Mutations in a helical minibinder against a gammaproteobacterial outer membrane protein

A phenylalanine on a β-strand sits in the middle of this site, surrounded by mostly nonpolar strand residues and a loop rich in valine and proline. The target is an outer membrane protein from Gammaproteobacteria, and the binder is a 69-residue minibinder.

Target sequence: MQKRLIALAILAASASVSSQADIVGATAGAYMWKQSWDGDVKAGSDSIDMNDDLGYDDETGKSFYVALEHPVPVLPNIRLQSTDLDISEKGTLTKPYTFDGKVYTVGEEVQSTTDLSHIDGTFYYEILDNWVNLDVGLTVRMFDGEVSIKGASGEGAIEIDAPIPMAYVNARFELPLTGLYASALGNVIAYGDNKVTDMTLALGYELGILGLELGYRNFDVQLEDDNEEANVTVDGYFLGVVIDI

Starting design: SEEERRATEAIFEVLVAAVFEASGIPPDSPLGRRFFEGMLAALEVMVPGLDAEAFRRAYERAIEDYRRR

In silico complex, binder last:
Amino acid sequence: MQKRLIALAILAASASVSSQADIVGATAGAYMWKQSWDGDVKAGSDSIDMNDDLGYDDETGKSFYVALEHPVPVLPNIRLQSTDLDISEKGTLTKPYTFDGKVYTVGEEVQSTTDLSHIDGTFYYEILDNWVNLDVGLTVRMFDGEVSIKGASGEGAIEIDAPIPMAYVNARFELPLTGLYASALGNVIAYGDNKVTDMTLALGYELGILGLELGYRNFDVQLEDDNEEANVTVDGYFLGVVIDI
Amino acid sequence: SEEERRATEAIFEVLVAAVFEASGIPPDSPLGRRFFEGMLAALEVMVPGLDAEAFRRAYERAIEDYRRR
Repeated sequence: MQKRLIALAILAASASVSSQADIVGATAGAYMWKQSWDGDVKAGSDSIDMNDDLGYDDETGKSFYVALEHPVPVLPNIRLQSTDLDISEKGTLTKPYTFDGKVYTVGEEVQSTTDLSHIDGTFYYEILDNWVNLDVGLTVRMFDGEVSIKGASGEGAIEIDAPIPMAYVNARFELPLTGLYASALGNVIAYGDNKVTDMTLALGYELGILGLELGYRNFDVQLEDDNEEANVTVDGYFLGVVIDI
Repeated sequence: SEEERRATEAIFEVLVAAVFEASGIPPDSPLGRRFFEGMLAALEVMVPGLDAEAFRRAYERAIEDYRRR
């Protein structure tokens, strides 16, 4: 996935020379994200804690992004971002839990996987372009993941493969003549009792086309459906590199 | 204008190609179709008077190109 994003940024720049499409700007970045997992999953009256019951703690994942800007004023620009966001651990249940028709009991050791890896397609307009750059738009987040639990009664699994629309905002502040910048990027959707927020704060330094970026990302999911709830938070610092052409 | 329409079609082809190359999702798969429909729906909200047929033609082109590989 990540190598394809980098290759795609190069191909998109090359294609703009050989096609009628005019690309006036391209940015690509990659970072390593230290992910602290927290949350719980409830089925009926029992709530399973991701840390205490499933053994989740810290994990490291990669994220890659590319943005392409063009001069056609009516059409939005596009940003694509791929994020690895998965964890597998062993845990000992303190409560009974039924998952995918499988029953797991108190004191049972289970192995579980939560995979929330996703690809974001974002269309955005730049509405400010001075010492402050402000982009607004819409993101379609496409999950291609799963939740699975394996124990004595076998393995239960649920696929996560639905697109989620979200509102997108990205604000970038540049200090002139220094190469320093700060940014805040957010995606959010709320629908009934369901809410997804994903916020990224970054500080960076660019010299020519190359840059370094240090930041913090917080991904929060609150889902409720019938007697089922999922509350998941993944947050932590990241460090990355940027190519800005 | 004709020049604007041509530029729009070219940009659509680049955008759709970028989505499927970056994602690695086969454009003619159920997942690829859902992602495309989501992206088109987002564009329709953002762009009044969007030429949705041109965007769909770019998607069909991406499917054809994928199948020739």

The binder's second helix lies across that phenylalanine, target F123, while its first helix runs past target H70, L75 and I78. Nothing here is measured: the structures are predicted, and each effect comes from comparing computed interfaces. Every variant is made from, and judged against, the working design, meaning the best one so far.

V19T changes a helix 1 valine that only grazes target I78 and L80. Predicted affinity is higher, and the mutation enters the working design. T19 now rests against target L80, as does binder A22, and binder F35 reaches target G121. Threonine is about the size of valine, so the gain may reflect a small resettling of the helices.

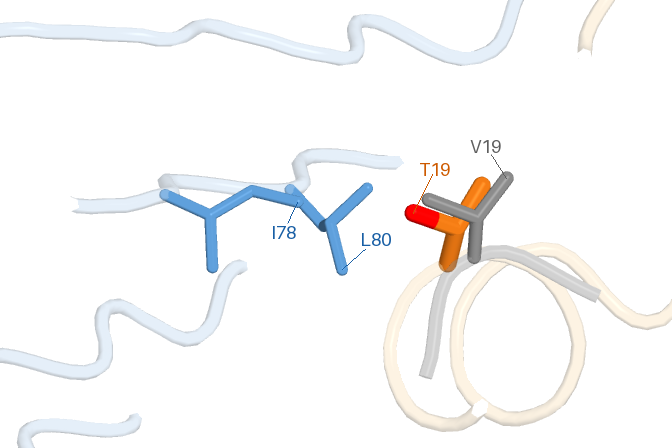
V19T beside target I78 and L80, with the old side chain in gray, the new one in orange and target residues in blue. Each close-up shows one of several predicted models, with close polar atoms joined by dashes; a bond that most other predictions lack is treated as absent in the text.

T19W puts tryptophan in place of the threonine lying against target L80. The predicted loss is large, and T19 stays. The binder has no reliable modelled placement, probably because the broad, rigid indole cannot fit between helix and sheet.

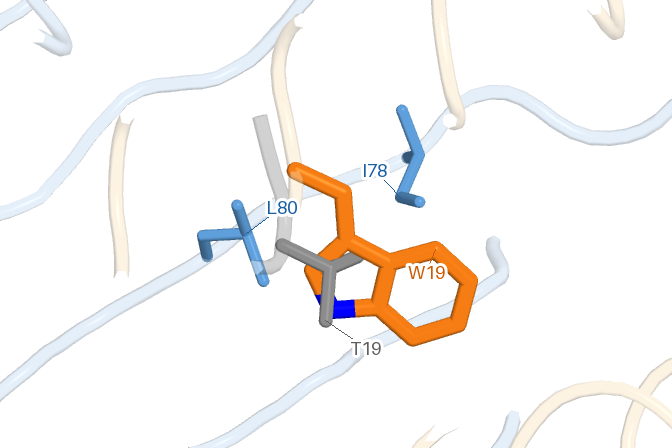
T19W with target I78 and L80.

M39I alters a helix 2 methionine that spans target G121, F123 and V140. This variant is predicted to bind much more weakly and is dropped. Its position on the target is uncertain. A flexible methionine can plausibly lie in the hollow above a glycine, whereas the shorter isoleucine, branched near its backbone, may not.

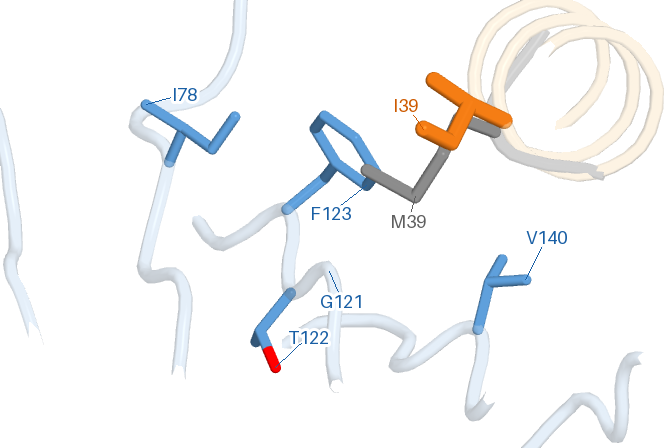
M39I among target I78, G121, T122, F123 and V140.

A10L enlarges a helix 1 alanine that sits against target Q20 and A21. Predicted affinity is far lower, so alanine is kept. The leucine merely brushes target Q20 and D22, which suggests that a small side chain lets this stretch of the target approach more closely.

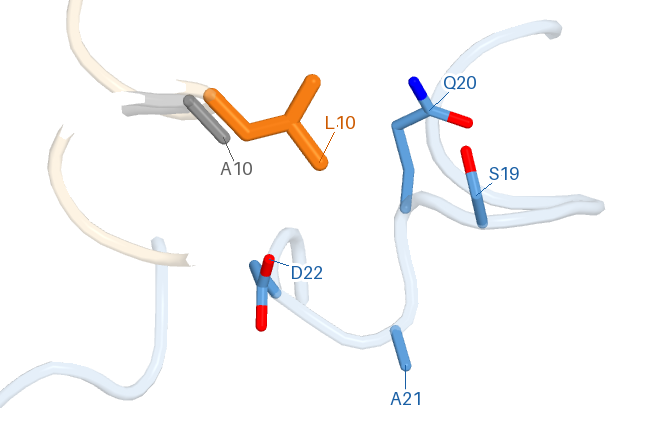
A10L next to target S19, Q20, A21 and D22.

R6Y replaces an arginine early in helix 1 that has only glancing contact with target Q20. The result is a predicted loss, and R6 remains. The tyrosine finds no lasting partner on the target. The contacts explain little here, though arginine may help stabilize this glutamate-rich end of the helix.

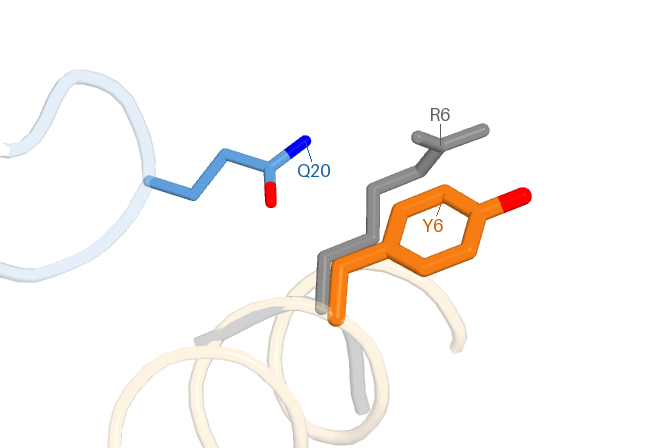
R6Y near target Q20.

I25E introduces a charge in the loop after helix 1, where isoleucine lightly touches target I119. A large predicted loss follows, leaving the working design as it is. The glutamate lies close to target D144, and repulsion between the two acids is a likely cause. Binder L15 and L31 pick up target F123 and D161 respectively, but the contacts with target L80 and G121 that came with V19T disappear.

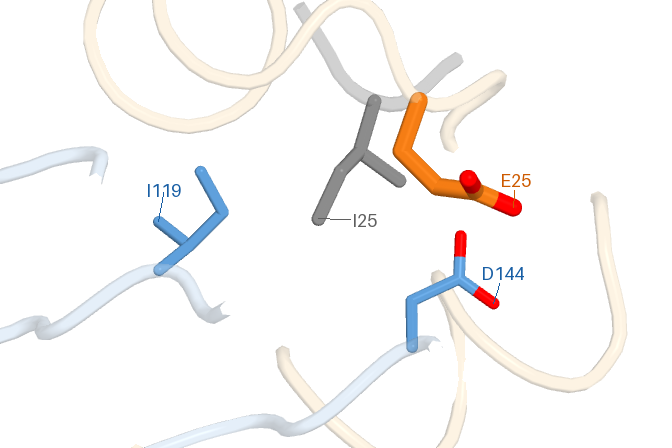
I25E with target I119 and D144.

V47L lengthens a valine in the loop after helix 2, nestled against target L75 and P76. Predicted affinity falls sharply, and the valine is retained. No dependable bound arrangement emerges. The two loops may meet too closely to accept a longer, differently branched side chain.

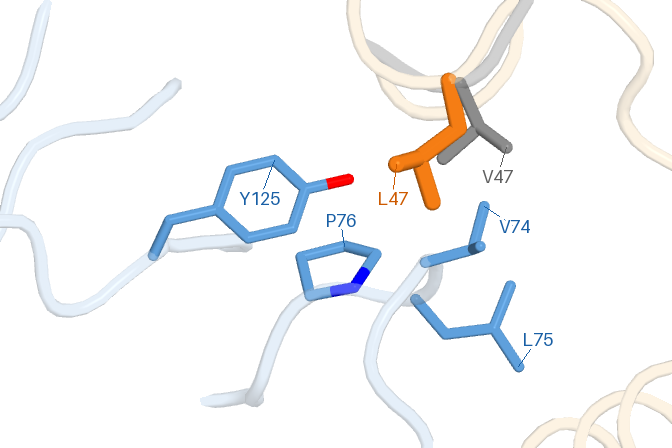
V47L laid onto the working design's pose, with target V74, L75, P76 and Y125.

E21A trims a helix 1 glutamate that skims target R4 and L8. The variant is predicted to bind more tightly and becomes the working design. The alanine itself only grazes target A9, but binder M46 gains target Y124 and binder L15 gains target F123, while binder T8 leaves target L75. The benefit looks indirect, perhaps from removing a long, charged side chain beside a largely nonpolar stretch of the target.

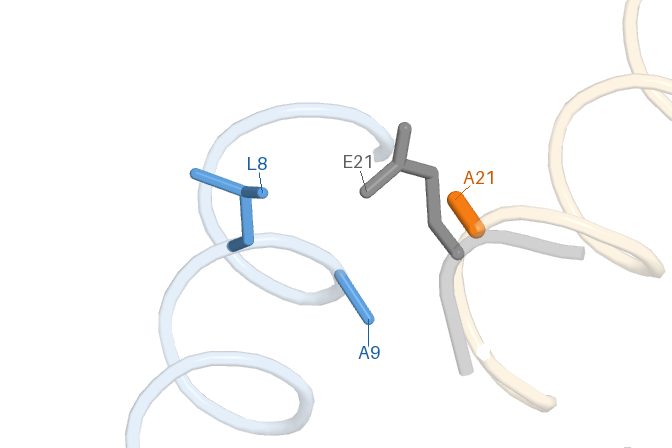
E21A beside target L8 and A9.

V45L changes a helix 2 valine that leans on target L138. Predicted affinity is about the same, and V45 stays. Leucine meets the same target residue. Elsewhere, binder T8 regains target L75, and the contacts gained with E21A lapse. This position seems to have room for either aliphatic side chain.

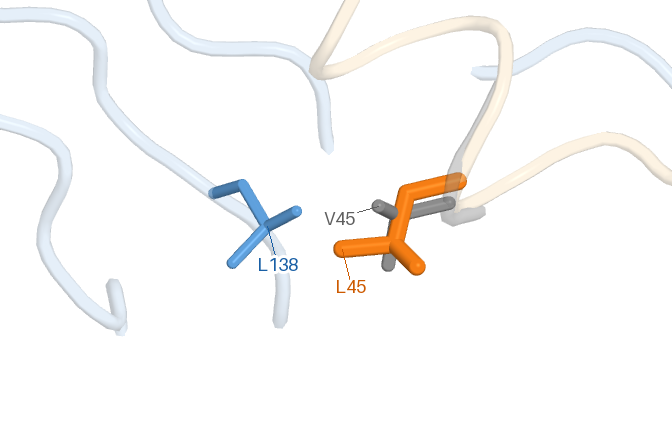
V45L with target L138.

F35N substitutes asparagine for the helix 2 phenylalanine covering target I119, G121, V140 and M142. The variant is set aside with a large predicted loss. It cannot be placed on the target with confidence. The ring probably fills the space over the target glycine and buries the surrounding nonpolar side chains, which a small polar amide cannot do.

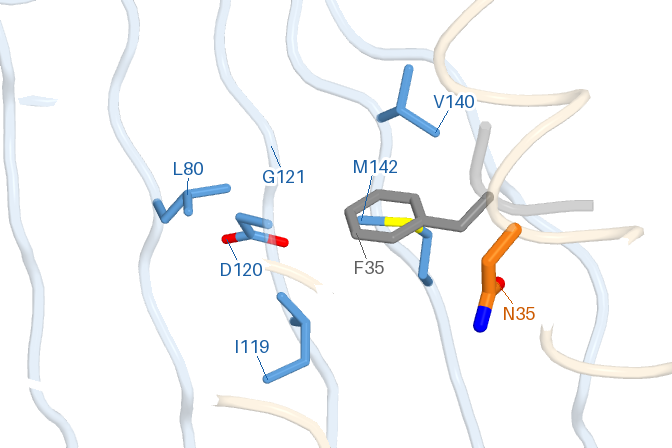
F35N among target L80, I119, D120, G121, V140 and M142.

I11N places asparagine in helix 1, where isoleucine fits against target H70, V72 and L75. Binding is predicted to be much weaker, so I11 is kept. The asparagine hydrogen-bonds to the backbone of target D22. Binder A10 gains target Q20 and binder R34 gains target M142, while binder A22 loses target L80. The hydrogen bond apparently does not repay the lost nonpolar packing against the loop.

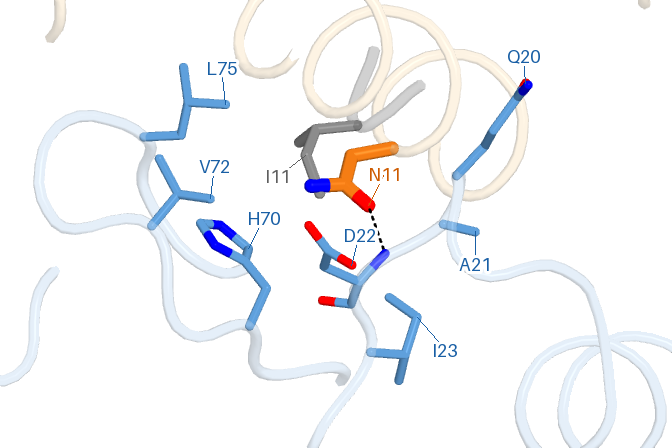
I11N with target D22, H70, V72, L75 and nearby residues.

A21S adds a hydroxyl to the binder alanine that just reaches target A9. Predicted affinity is essentially unchanged, and alanine carries forward. Serine makes the same faint contact, and binder T8 returns to target L75. That both small, neutral residues do about equally well fits the idea that the earlier gain came from removing glutamate.

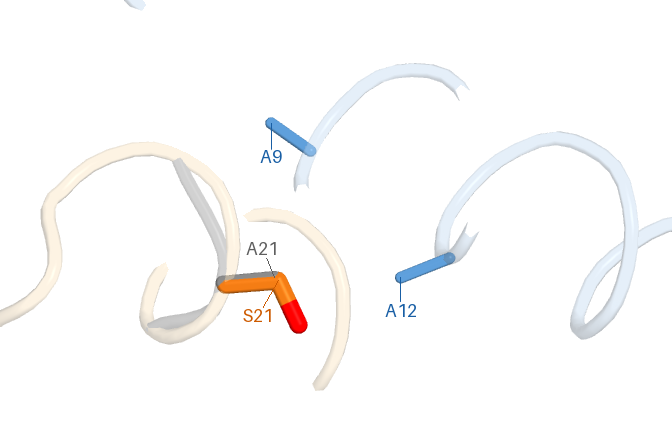
A21S near target A9 and A12.

L15M exchanges a helix 1 leucine lying on target I78 and F123 for methionine. This brings a predicted gain, and M15 joins the working design. Methionine keeps both partners. Binder T8 and A10 now meet target L75 and A21 respectively, while binder M46 loses target Y124. The unbranched chain may adapt better to the sheet and let the start of helix 1 settle closer.

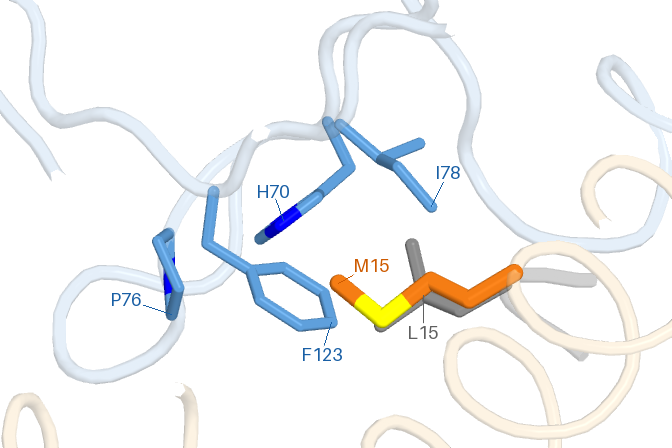
L15M with target H70, P76, I78 and F123.

T19L puts leucine where the binder's threonine meets target L80. There is no appreciable change in predicted affinity, so T19 remains. Leucine also rests on target L80. The threonine hydroxyl therefore seems dispensable, and the position appears to allow moderate growth short of tryptophan. Both tolerated residues make the firm contact that the original valine lacks.

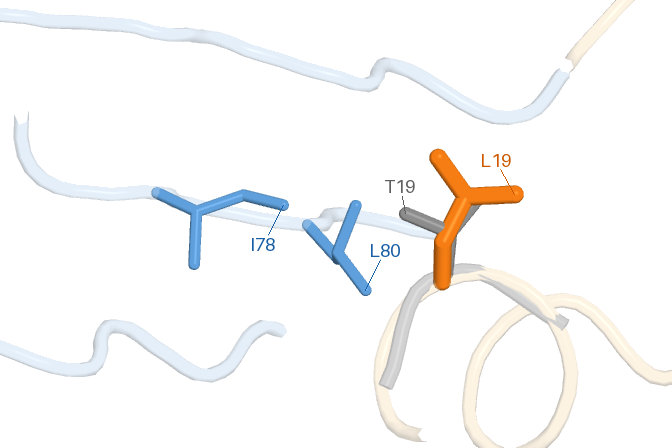
T19L beside target I78 and L80.

M46K changes the methionine at the end of helix 2, which lies among target P76, F123, Y125, G137 and L138. Predicted affinity is much lower, and the mutation is not kept. No trustworthy pose is found. Lysine is similarly long and flexible, so the likely cost is burying its charge in a nonpolar pocket.

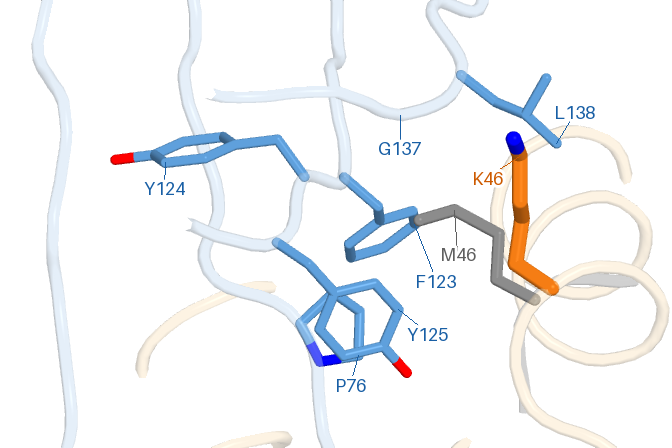
M46K laid onto the working design's pose, with target P76, F123, Y124, Y125, G137 and L138.

The best design of the series carries L15M+T19 in helix 1 along with alanine at position 21, making it L15M+V19T+E21A relative to the start. It is predicted to bind far more tightly than the starting design, and its interface is modelled with confidence.

Final design: SEEERRATEAIFEVMVAATFAASGIPPDSPLGRRFFEGMLAALEVMVPGLDAEAFRRAYERAIEDYRRR

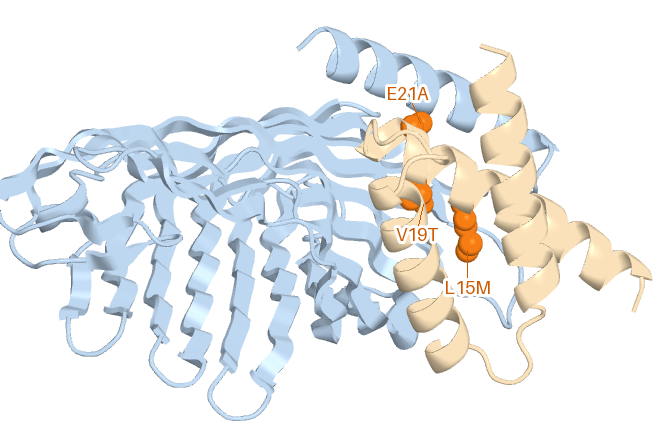
The whole final complex, with the target in pale blue, the binder in pale orange and the side chains that differ from the start as orange spheres.

The predictions favor a binder that covers this target's strands and neighbouring loop with closely fitted nonpolar side chains. On helix 2, that means an aromatic ring at position 35 over target G121, and methionines at 39 and 46 around target F123. Binder L43 adds to this patch and binder R34 forms a salt bridge with target D161, though neither is varied here. On helix 1, the predictions favor isoleucine at 11 against the target loop, methionine at 15 on target I78 and F123, and threonine or leucine at 19 against target L80. Toward the binder's edges they favor arginine at 6, alanine at 10, a small neutral residue at 21 and valine at 47, while 45 accepts valine or leucine.

They disfavor polar or charged replacements at binder positions 11, 35 and 46, an acid at 25 near target D144, and a very bulky ring at 19. Shape matters as well as hydrophobicity, since A10L, M39I and V47L all stay nonpolar and each brings a large predicted loss.